The target is a metalloregulator of the ArsR/SmtB transcription factor family, from Mesorhizobium sp. INR15, and the binder is an 80-residue minibinder with three helices. Every structure and binding effect described here is computed rather than measured.

Target sequence: MNYARKRIAEIKEDRRKAISRDVSVPKCAAILTALAHPTRLLMMVYLLEGDATVADLLANVGGSRSGLSQHLKEMREIGLIDSRSEGTWRIYFCNSNEARIIVRWLEKLADQGKILQNSFIS

Starting binder: MSDAEKLIDALLEAAVEAGADSAEEIKEEAKDALDSLLKAFRAVMRKRRGSSDPEEAEIIDERLENFDDVMEEVKEELDQ

Modelled complex:
């Protein structure tokens, strides 16, 4: 049985038994679900580099202003980001340690290059 | 857990939470989420490459190649 099959069976068995698991993994899963959208992930990566207005995000991420504004609203509702006022400007910033963790996972995988030699033993 | 195992676990959990039930449904949803994550991360890396000197651009190209290798391995793991 490979890793994925084993994990699927464990997840389904735990949910059948209503067993509480490590809180960090389920919380990352919820955040990952919200970030499994190319535009949202790109917005998050940019926000991890610095706080931004809608205009800043539009210039760097692209798309329509209305589409970007809808992503911002939804990302705020789930706790990925928040905003503050500075004069007449609204400044968005990352509000999720889990999003930082997911980006770090991706960065480490890019640095290592190979997933399977060390990934299933430690 | 390794970071790769953490990513696979999170992808599988997300698929189950979204309502996927059979092993095949869970794997396909996890692969779709992975594709979206990697597409966005590649876009960030390519944007940085476009503003980098040639030496930094070569490092970024190597990291993009590493992503391609990792993606193939994760997809193979999810397909089993």

In the starting model, the binder's first helix runs past the target's Tyr3, Arg7, Ile11, Arg15 and Trp105. Its second helix lies against the target's Leu32, Pro38, Leu41 and Leu42. Its third meets the target's Leu106, Leu109, Ala110 and Asp111, then ends near the target's N-terminus. Each candidate is made from the best design so far and compared with it.

What is the expected affinity change for the Q80N candidate?

Result: None to speak of. At the binder's tip, Gln80 touches the target's Asn2 and makes a backbone hydrogen bond with Arg5. The shorter Asn80 keeps these and adds a backbone hydrogen bond with Asn2. Backbone bonds depend little on the side chain, which may explain the tie. Gln80 stays.

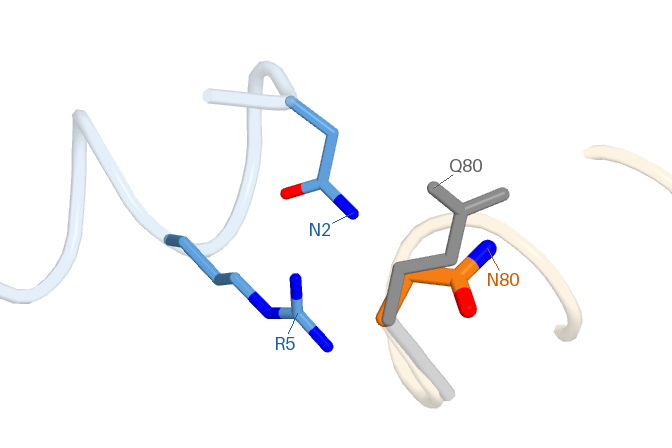
Q80N beside the target's Asn2 and Arg5, with the old side chain gray, the new one orange and target residues blue. Throughout, dashed lines are the polar contacts of just the one model drawn; only those that persist from model to model count as bonds in the text.

How does F67W affect the predicted binding strength?

Result: It is essentially unaffected. Phe67, in the binder's third helix, rests on the target's Leu106 and Ala110, and tryptophan also reaches Leu109. This nonpolar patch seems to accept either ring without rewarding the larger one, so Phe67 stays.

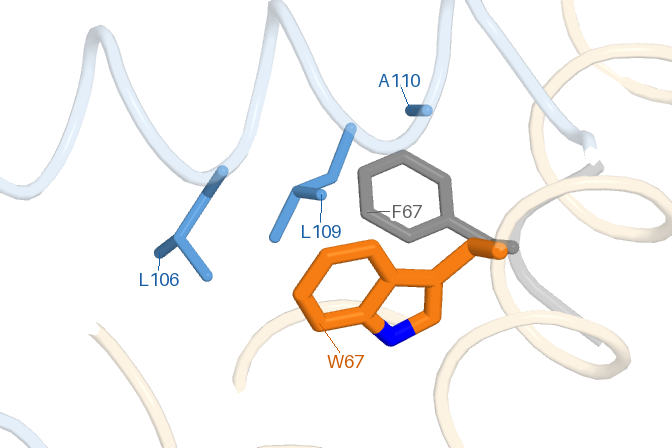
F67W with the target's Leu106, Leu109 and Ala110.

Does E13D/R48D sacrifice binding strength in the model?

Result: Yes, it does. The binder's Glu13 forms salt bridges with the target's Arg15 and Arg21, and the binder's Arg48 pairs with the target's Glu49. Aspartate shortens the reach at 13 and reverses the charge at 48. Either could hurt, but the candidate has no reliable pose to inspect, and it is dropped.

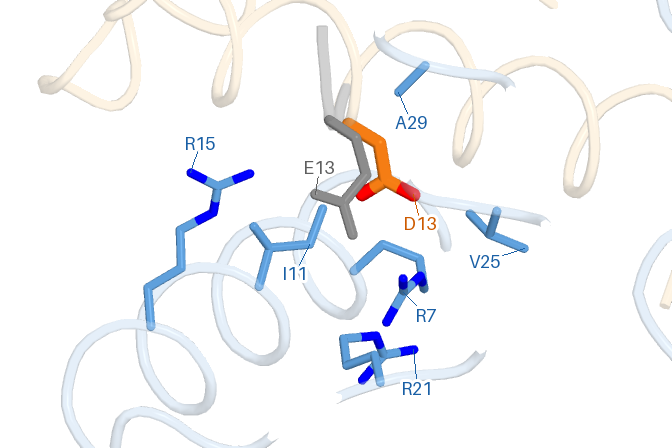
E13D laid onto the earlier pose, near the target's Ile11, Arg15 and Arg21.

What is the net predicted effect on binding of D3S/F67D?

Result: A net loss. The binder's Asp3 lies against the target's Trp105 and Lys108, while Phe67 covers the target's Leu106 and Ala110. Burying a carboxylate in place of a ring is usually costly, so F67D is the likelier cause, though the mutations are not separated and no dependable complex emerges. Neither is kept.

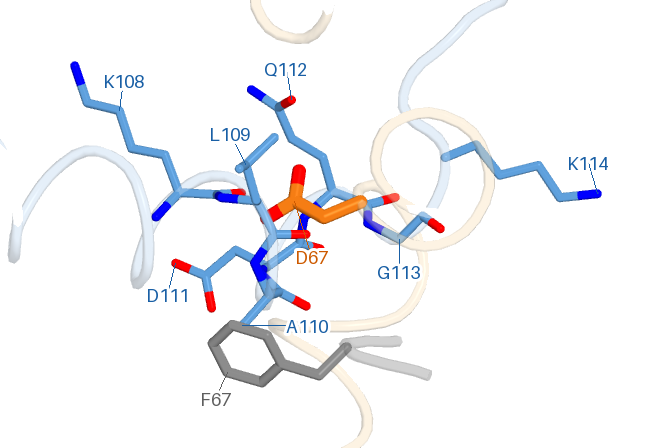
F67D laid onto the earlier pose, near the target's Leu109, Ala110 and Asp111.

Can A40R/R63V be expected to out-bind the best design so far?

Result: No, it falls short. The binder's small Ala40 fits against the target's Pro38 and Leu41, where arginine may lack room. Valine at binder position 63 cannot make the salt bridge that Arg63 forms with the target's Asp111. The pose is too uncertain to tell which matters more, and both are discarded.

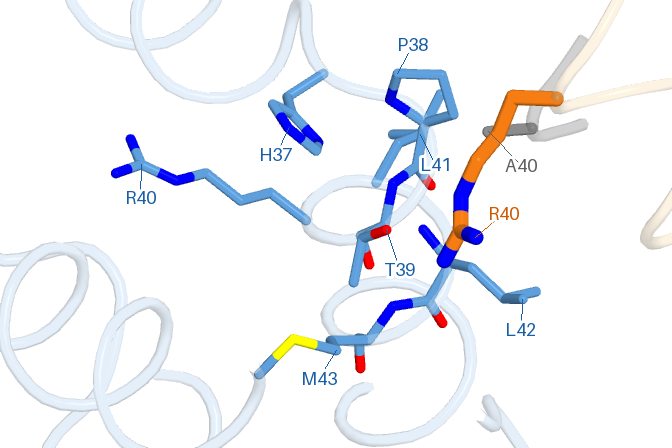
A40R laid onto the earlier pose, near the target's His37, Pro38 and Leu41.

What change in affinity is expected from S2F/V16S?

Result: Hardly any. Binder position 2 trades the target's Ser119 for Ile101 on becoming phenylalanine. In the first helix, Ser16 gives up the hold that Val16 has on the target's Ile11 and Arg15. A gain may offset a loss, or both may matter little. The starting design remains the best so far.

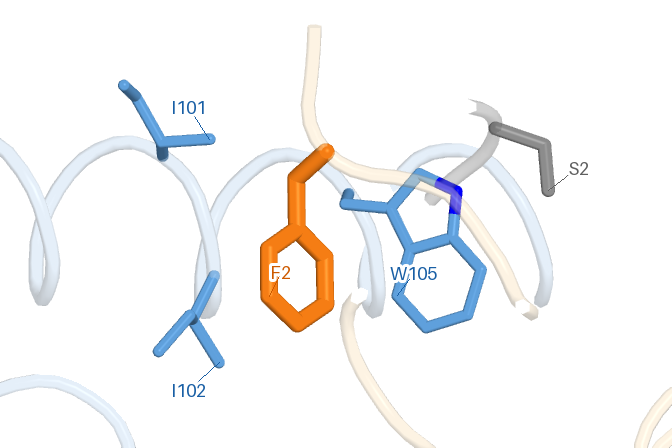
S2F with the old binder laid onto the new pose, near the target's Ile101, Ile102 and Trp105.

What impact does R63S have on computed binding strength?

Result: Binding strength decreases. Arg63, in the binder's third helix, lies on the target's Ala110 and pairs with Asp111. Serine has neither the length nor the charge to do the same, and the model no longer settles on a trustworthy pose. Since this mutation comes alone, it suggests that the arginine matters, and Arg63 stays.

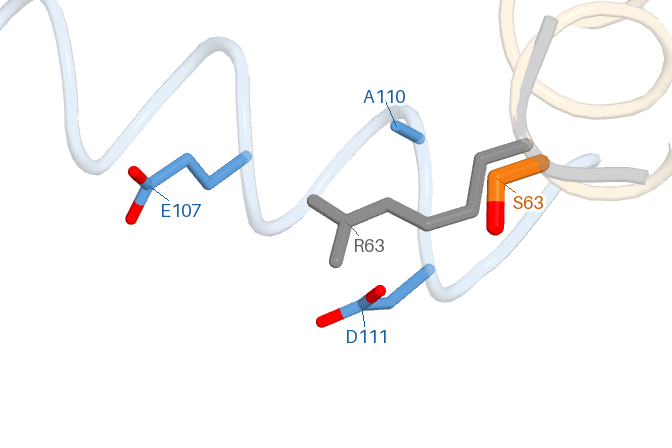
R63S laid onto the earlier pose, near the target's Glu107, Ala110 and Asp111.

Does L37F give up predicted binding strength?

Result: Yes, strength is lost. Leu37, in the binder's second helix, nestles against the target's Leu32 and Leu41. Phenylalanine is also nonpolar, but its ring is larger and rigid. Poor fit is a reasonable inference, although the candidate's placement is too uncertain to confirm it. Leu37 stays.

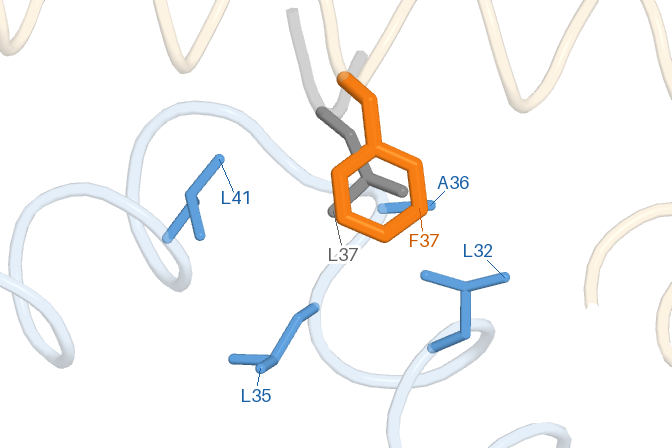
L37F with the target's Leu32, Leu35, Ala36 and Leu41.

What is the net effect on modelled binding when K47N is introduced?

Result: A net loss. Lys47, in the binder's second helix, reaches the target's Asn60 and donates a hydrogen bond to its backbone. Asparagine can donate too, but it is shorter and uncharged, and may not span the gap. No reliable pose is found, and Lys47 stays.

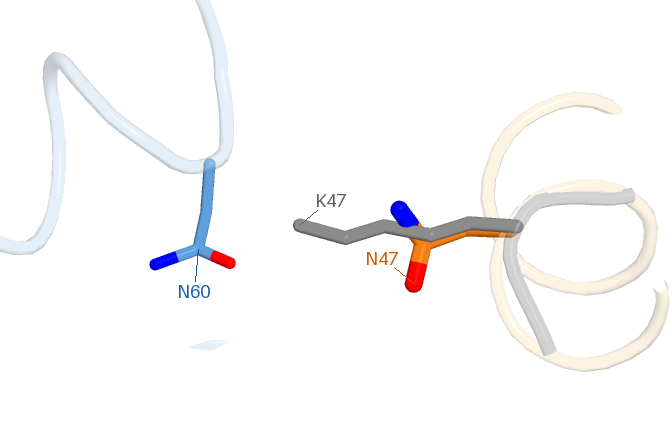
K47N laid onto the earlier pose, near the target's Asn60.

Can the E77F candidate out-bind the best design so far in the model?

Result: Yes, it can. Glu77, late in the binder's third helix, touches the target's Tyr3 and hydrogen-bonds to the backbone of Tyr3 and Ala4. Phenylalanine gives up those bonds, keeps Tyr3 and adds the target's Phe120. Packing among aromatic rings appears to be worth more here than the polar contacts. The binder's first helix also picks up the target's Cys28 while loosening on Tyr3. E77F is carried forward.

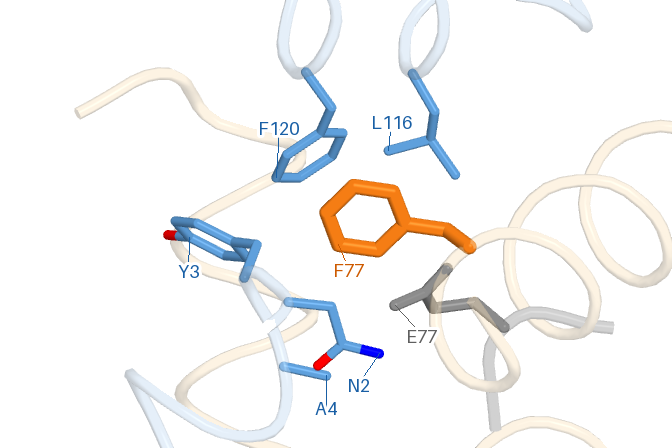
E77F with the target's Tyr3, Ala4 and Phe120.

What is the expected affinity change for K6D/A10L?

Result: An increase. In the binder's first helix, Ala10 only grazes the target's Cys28, Leu32 and Trp105, whereas Leu10 sits against Cys28, Glu98, Ile101 and Ile102. Binder position 6 moves from the target's Trp105 to Ile101 as it becomes aspartate. Leucine filling a largely nonpolar space is an appealing explanation, but the credit belongs to the pair. Both are carried forward.

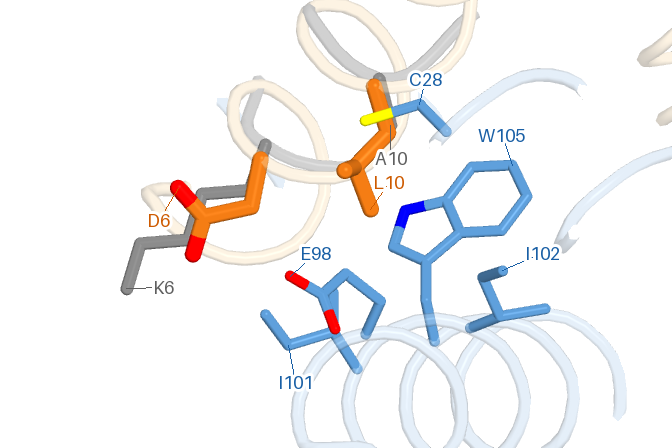
K6D/A10L with the target's Cys28, Glu98, Ile101, Ile102 and Trp105.

How does K39E/V70S affect predicted binding strength?

Result: Binding strength increases. Binder position 39 has no lasting contact with the target as either lysine or glutamate. Val70, in the third helix, touches the target's Leu109, Gly113 and Lys114, while Ser70 keeps only Leu109. These contacts do not explain the gain. Both mutations join the best design so far.

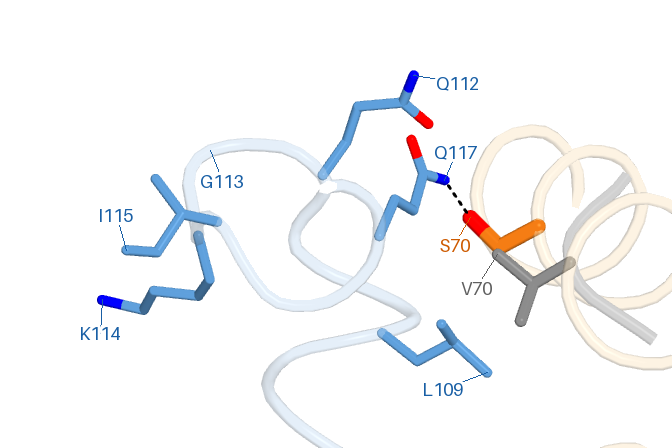
V70S with the target's Leu109, Gly113 and Lys114.

Does K47H sacrifice computed binding strength?

Result: Yes, it does. By now the binder's Lys47 lies on the target's Leu42 and hydrogen-bonds to the backbone of Val61. Histidine keeps both and also rests on Val61, so the local contacts do not account for the drop. Elsewhere, the binder's Arg63 loses a salt bridge to the target's Glu107. With asparagine also faring worse, lysine's length or charge may be what counts. Lys47 stays.

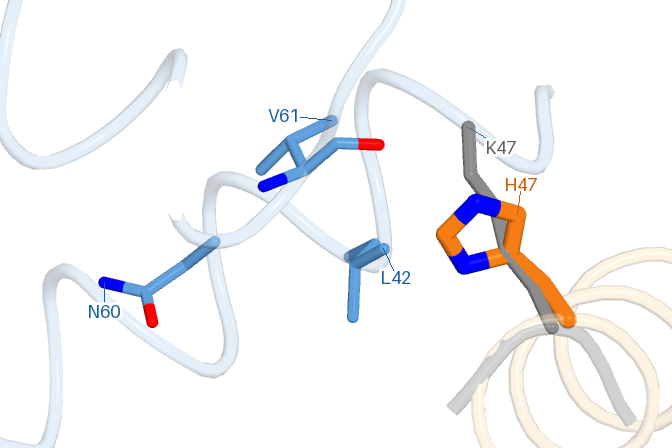
K47H with the target's Leu42, Asn60 and Val61.

What is the net predicted effect of making the A23E/R63Q candidate?

Result: A net loss in binding. The binder's Ala23 only brushes the target's Ile8, and Glu23 gains a salt bridge with the target's Arg5. Meanwhile, Gln63 replaces the binder's salt bridges to the target's Glu107 and Asp111 with a hydrogen bond to Asp111. The binder's Leu34 and Leu38 also leave the target's Trp105. The loss agrees with R63S, though either mutation may contribute, and neither is kept.

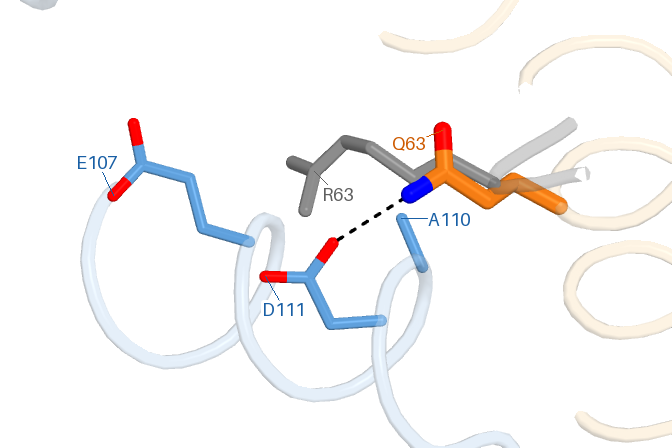
R63Q with the target's Glu107, Ala110 and Asp111.

Can K27S/A40W be expected to out-bind the best design so far?

Result: No, it falls far short, with no credible pose. The binder's Lys27 makes only glancing contact with the target's Ala4 and Ile8, but Ala40 sits close against the target's Ala36, His37 and Pro38. Crowding by tryptophan is plausible and would fit the earlier A40R candidate, although neither tests position 40 alone. Both mutations are dropped.

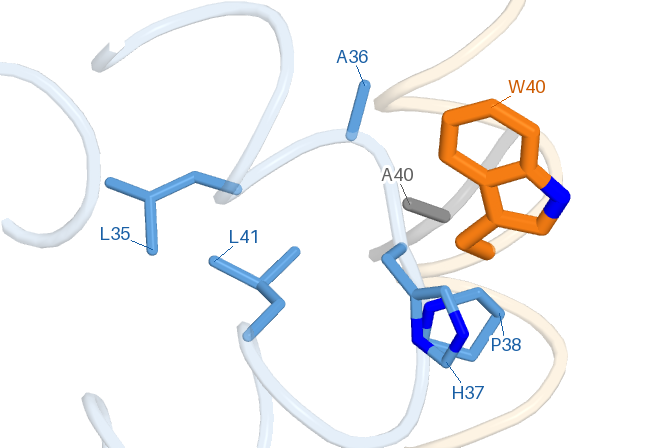
A40W laid onto the earlier pose, near the target's Ala36, His37 and Pro38.

What affinity change is expected for A4I/L34Q?

Result: A large decrease. The binder's Ala4 touches the target's Phe120, while the bulkier Ile4 meets Leu109 instead. In the second helix, Leu34 lies on the target's Trp105, a contact that polar Gln34 does not hold. The whole pose shifts, perhaps from added bulk, lost nonpolar packing or both. Neither mutation is kept.

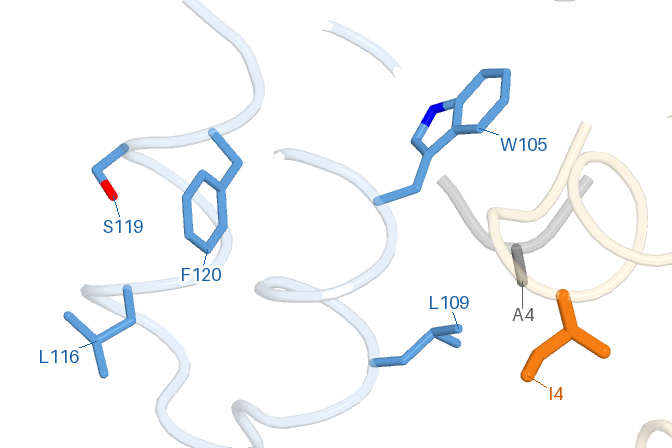
A4I with the target's Trp105, Leu109 and Phe120.

What is the impact of R63Q/V74I on modelled binding strength?

Result: It decreases sharply. The binder's Gln63 again lacks the salt bridges to the target's Glu107 and Asp111, bonding instead to the backbone of Ala110. Further along the third helix, Val74 touches the target's Trp105 and Leu109, but Ile74 keeps only Trp105. The binder's Leu37 also loses the target's Leu32 and Ala36. The blame cannot be divided, and the pair is discarded.

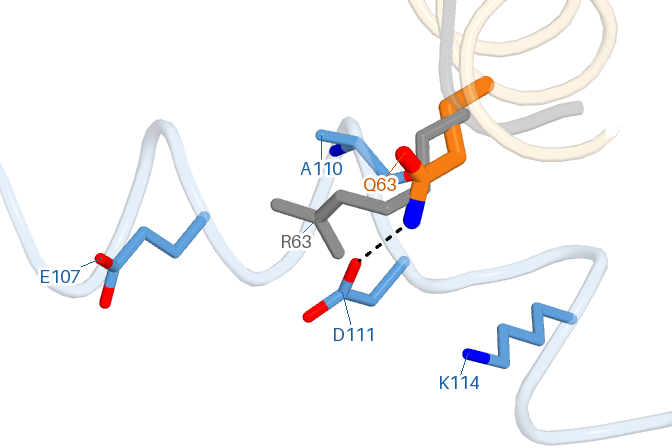
R63Q with the target's Glu107, Ala110, Asp111 and Lys114.

Does K47D/F77Y sacrifice predicted binding strength?

Result: Yes, a great deal. Short and negative, the binder's Asp47 loses the hold that lysine has on the target's Leu42 and Val61. The binder's Tyr77 lies on the target's Tyr3, whereas Phe77 at this stage lies on Phe120. The outcome fits the other replacements of Lys47, so it says little about tyrosine alone. Neither is kept.

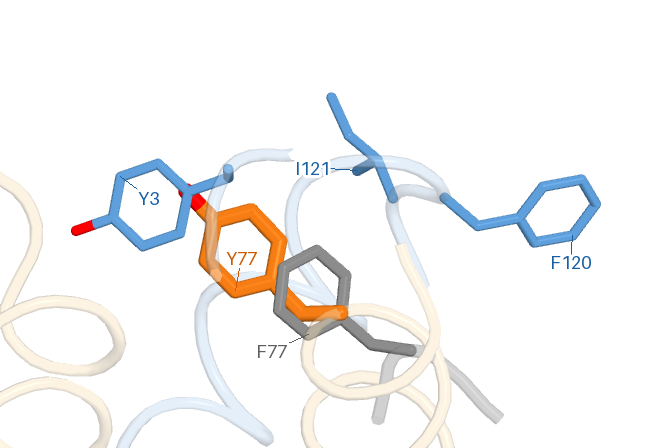
F77Y with the target's Tyr3, Phe120 and Ile121.

What is the net effect of I26Y/L34I on computed binding?

Result: A large net loss. Binder position 26, in the second helix, meets the target's Ile8 as either isoleucine or tyrosine. Ile34, however, scarcely reaches the target's Trp105, on which Leu34 rests, and the binder's Glu5 and Asp9 lose their packing on the target's Tyr3. Weaker cover of Trp105 echoes the L34Q candidate, but the bulk of Tyr26 may also matter. Both are dropped.

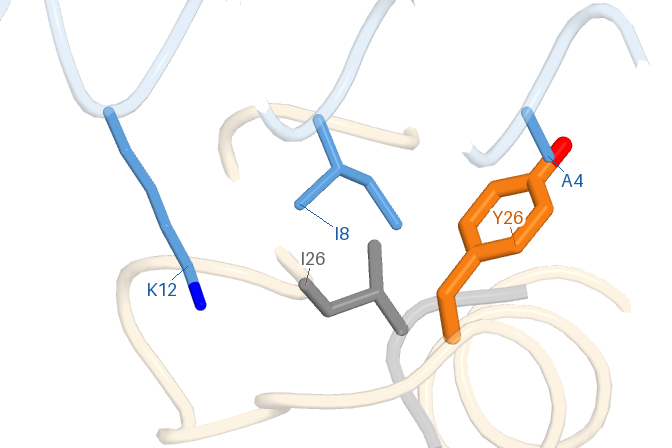
I26Y with the target's Ala4, Ile8 and Lys12.

The best design overall is therefore K6D/A10L/K39E/V70S/E77F. It is predicted to bind far better than the start, and its interface is modelled with confidence.

Final binder: MSDAEDLIDLLLEAAVEAGADSAEEIKEEAKDALDSLLEAFRAVMRKRRGSSDPEEAEIIDERLENFDDSMEEVKEFLDQ

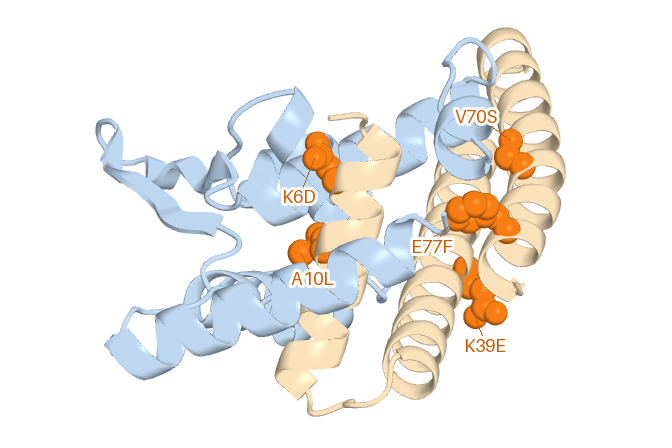
The final complex, with the target pale blue, the binder pale orange and the side chains that differ from the start as orange spheres.

So what does this target want from a binder? The predictions favor well-fitted nonpolar side chains along all three helices. On the binder, that means phenylalanine at 77 for the target's Phe120, leucine at 37 for Leu32 and its neighbors, and an aromatic ring at 67 for Leu106, Leu109 and Ala110. With less certainty, since they are only tested in pairs, it also means leucine at 10 for the target's Cys28 and Ile102, leucine at 34 and valine at 74 for Trp105, and a small alanine at 40 against Pro38.

The predictions also favor long, positive side chains at the binder's edge: Arg63 facing the target's Glu107 and Asp111, and Lys47 reaching the backbone of the target's Val61. Every candidate that replaces either one fares worse. The binder's Asp6, Glu39 and Ser70 arrive in favorable pairs, but their individual worth is unknown.

The modelled results argue against shortening or neutralizing binder positions 47 and 63 and against a ring at 37. More tentatively, they argue against bulk at 40, a negative charge at 48 or 67, and anything that pulls position 34 away from the target's Trp105. An added contact is not enough on its own, as Trp67 and His47 each gain one without improving predicted binding.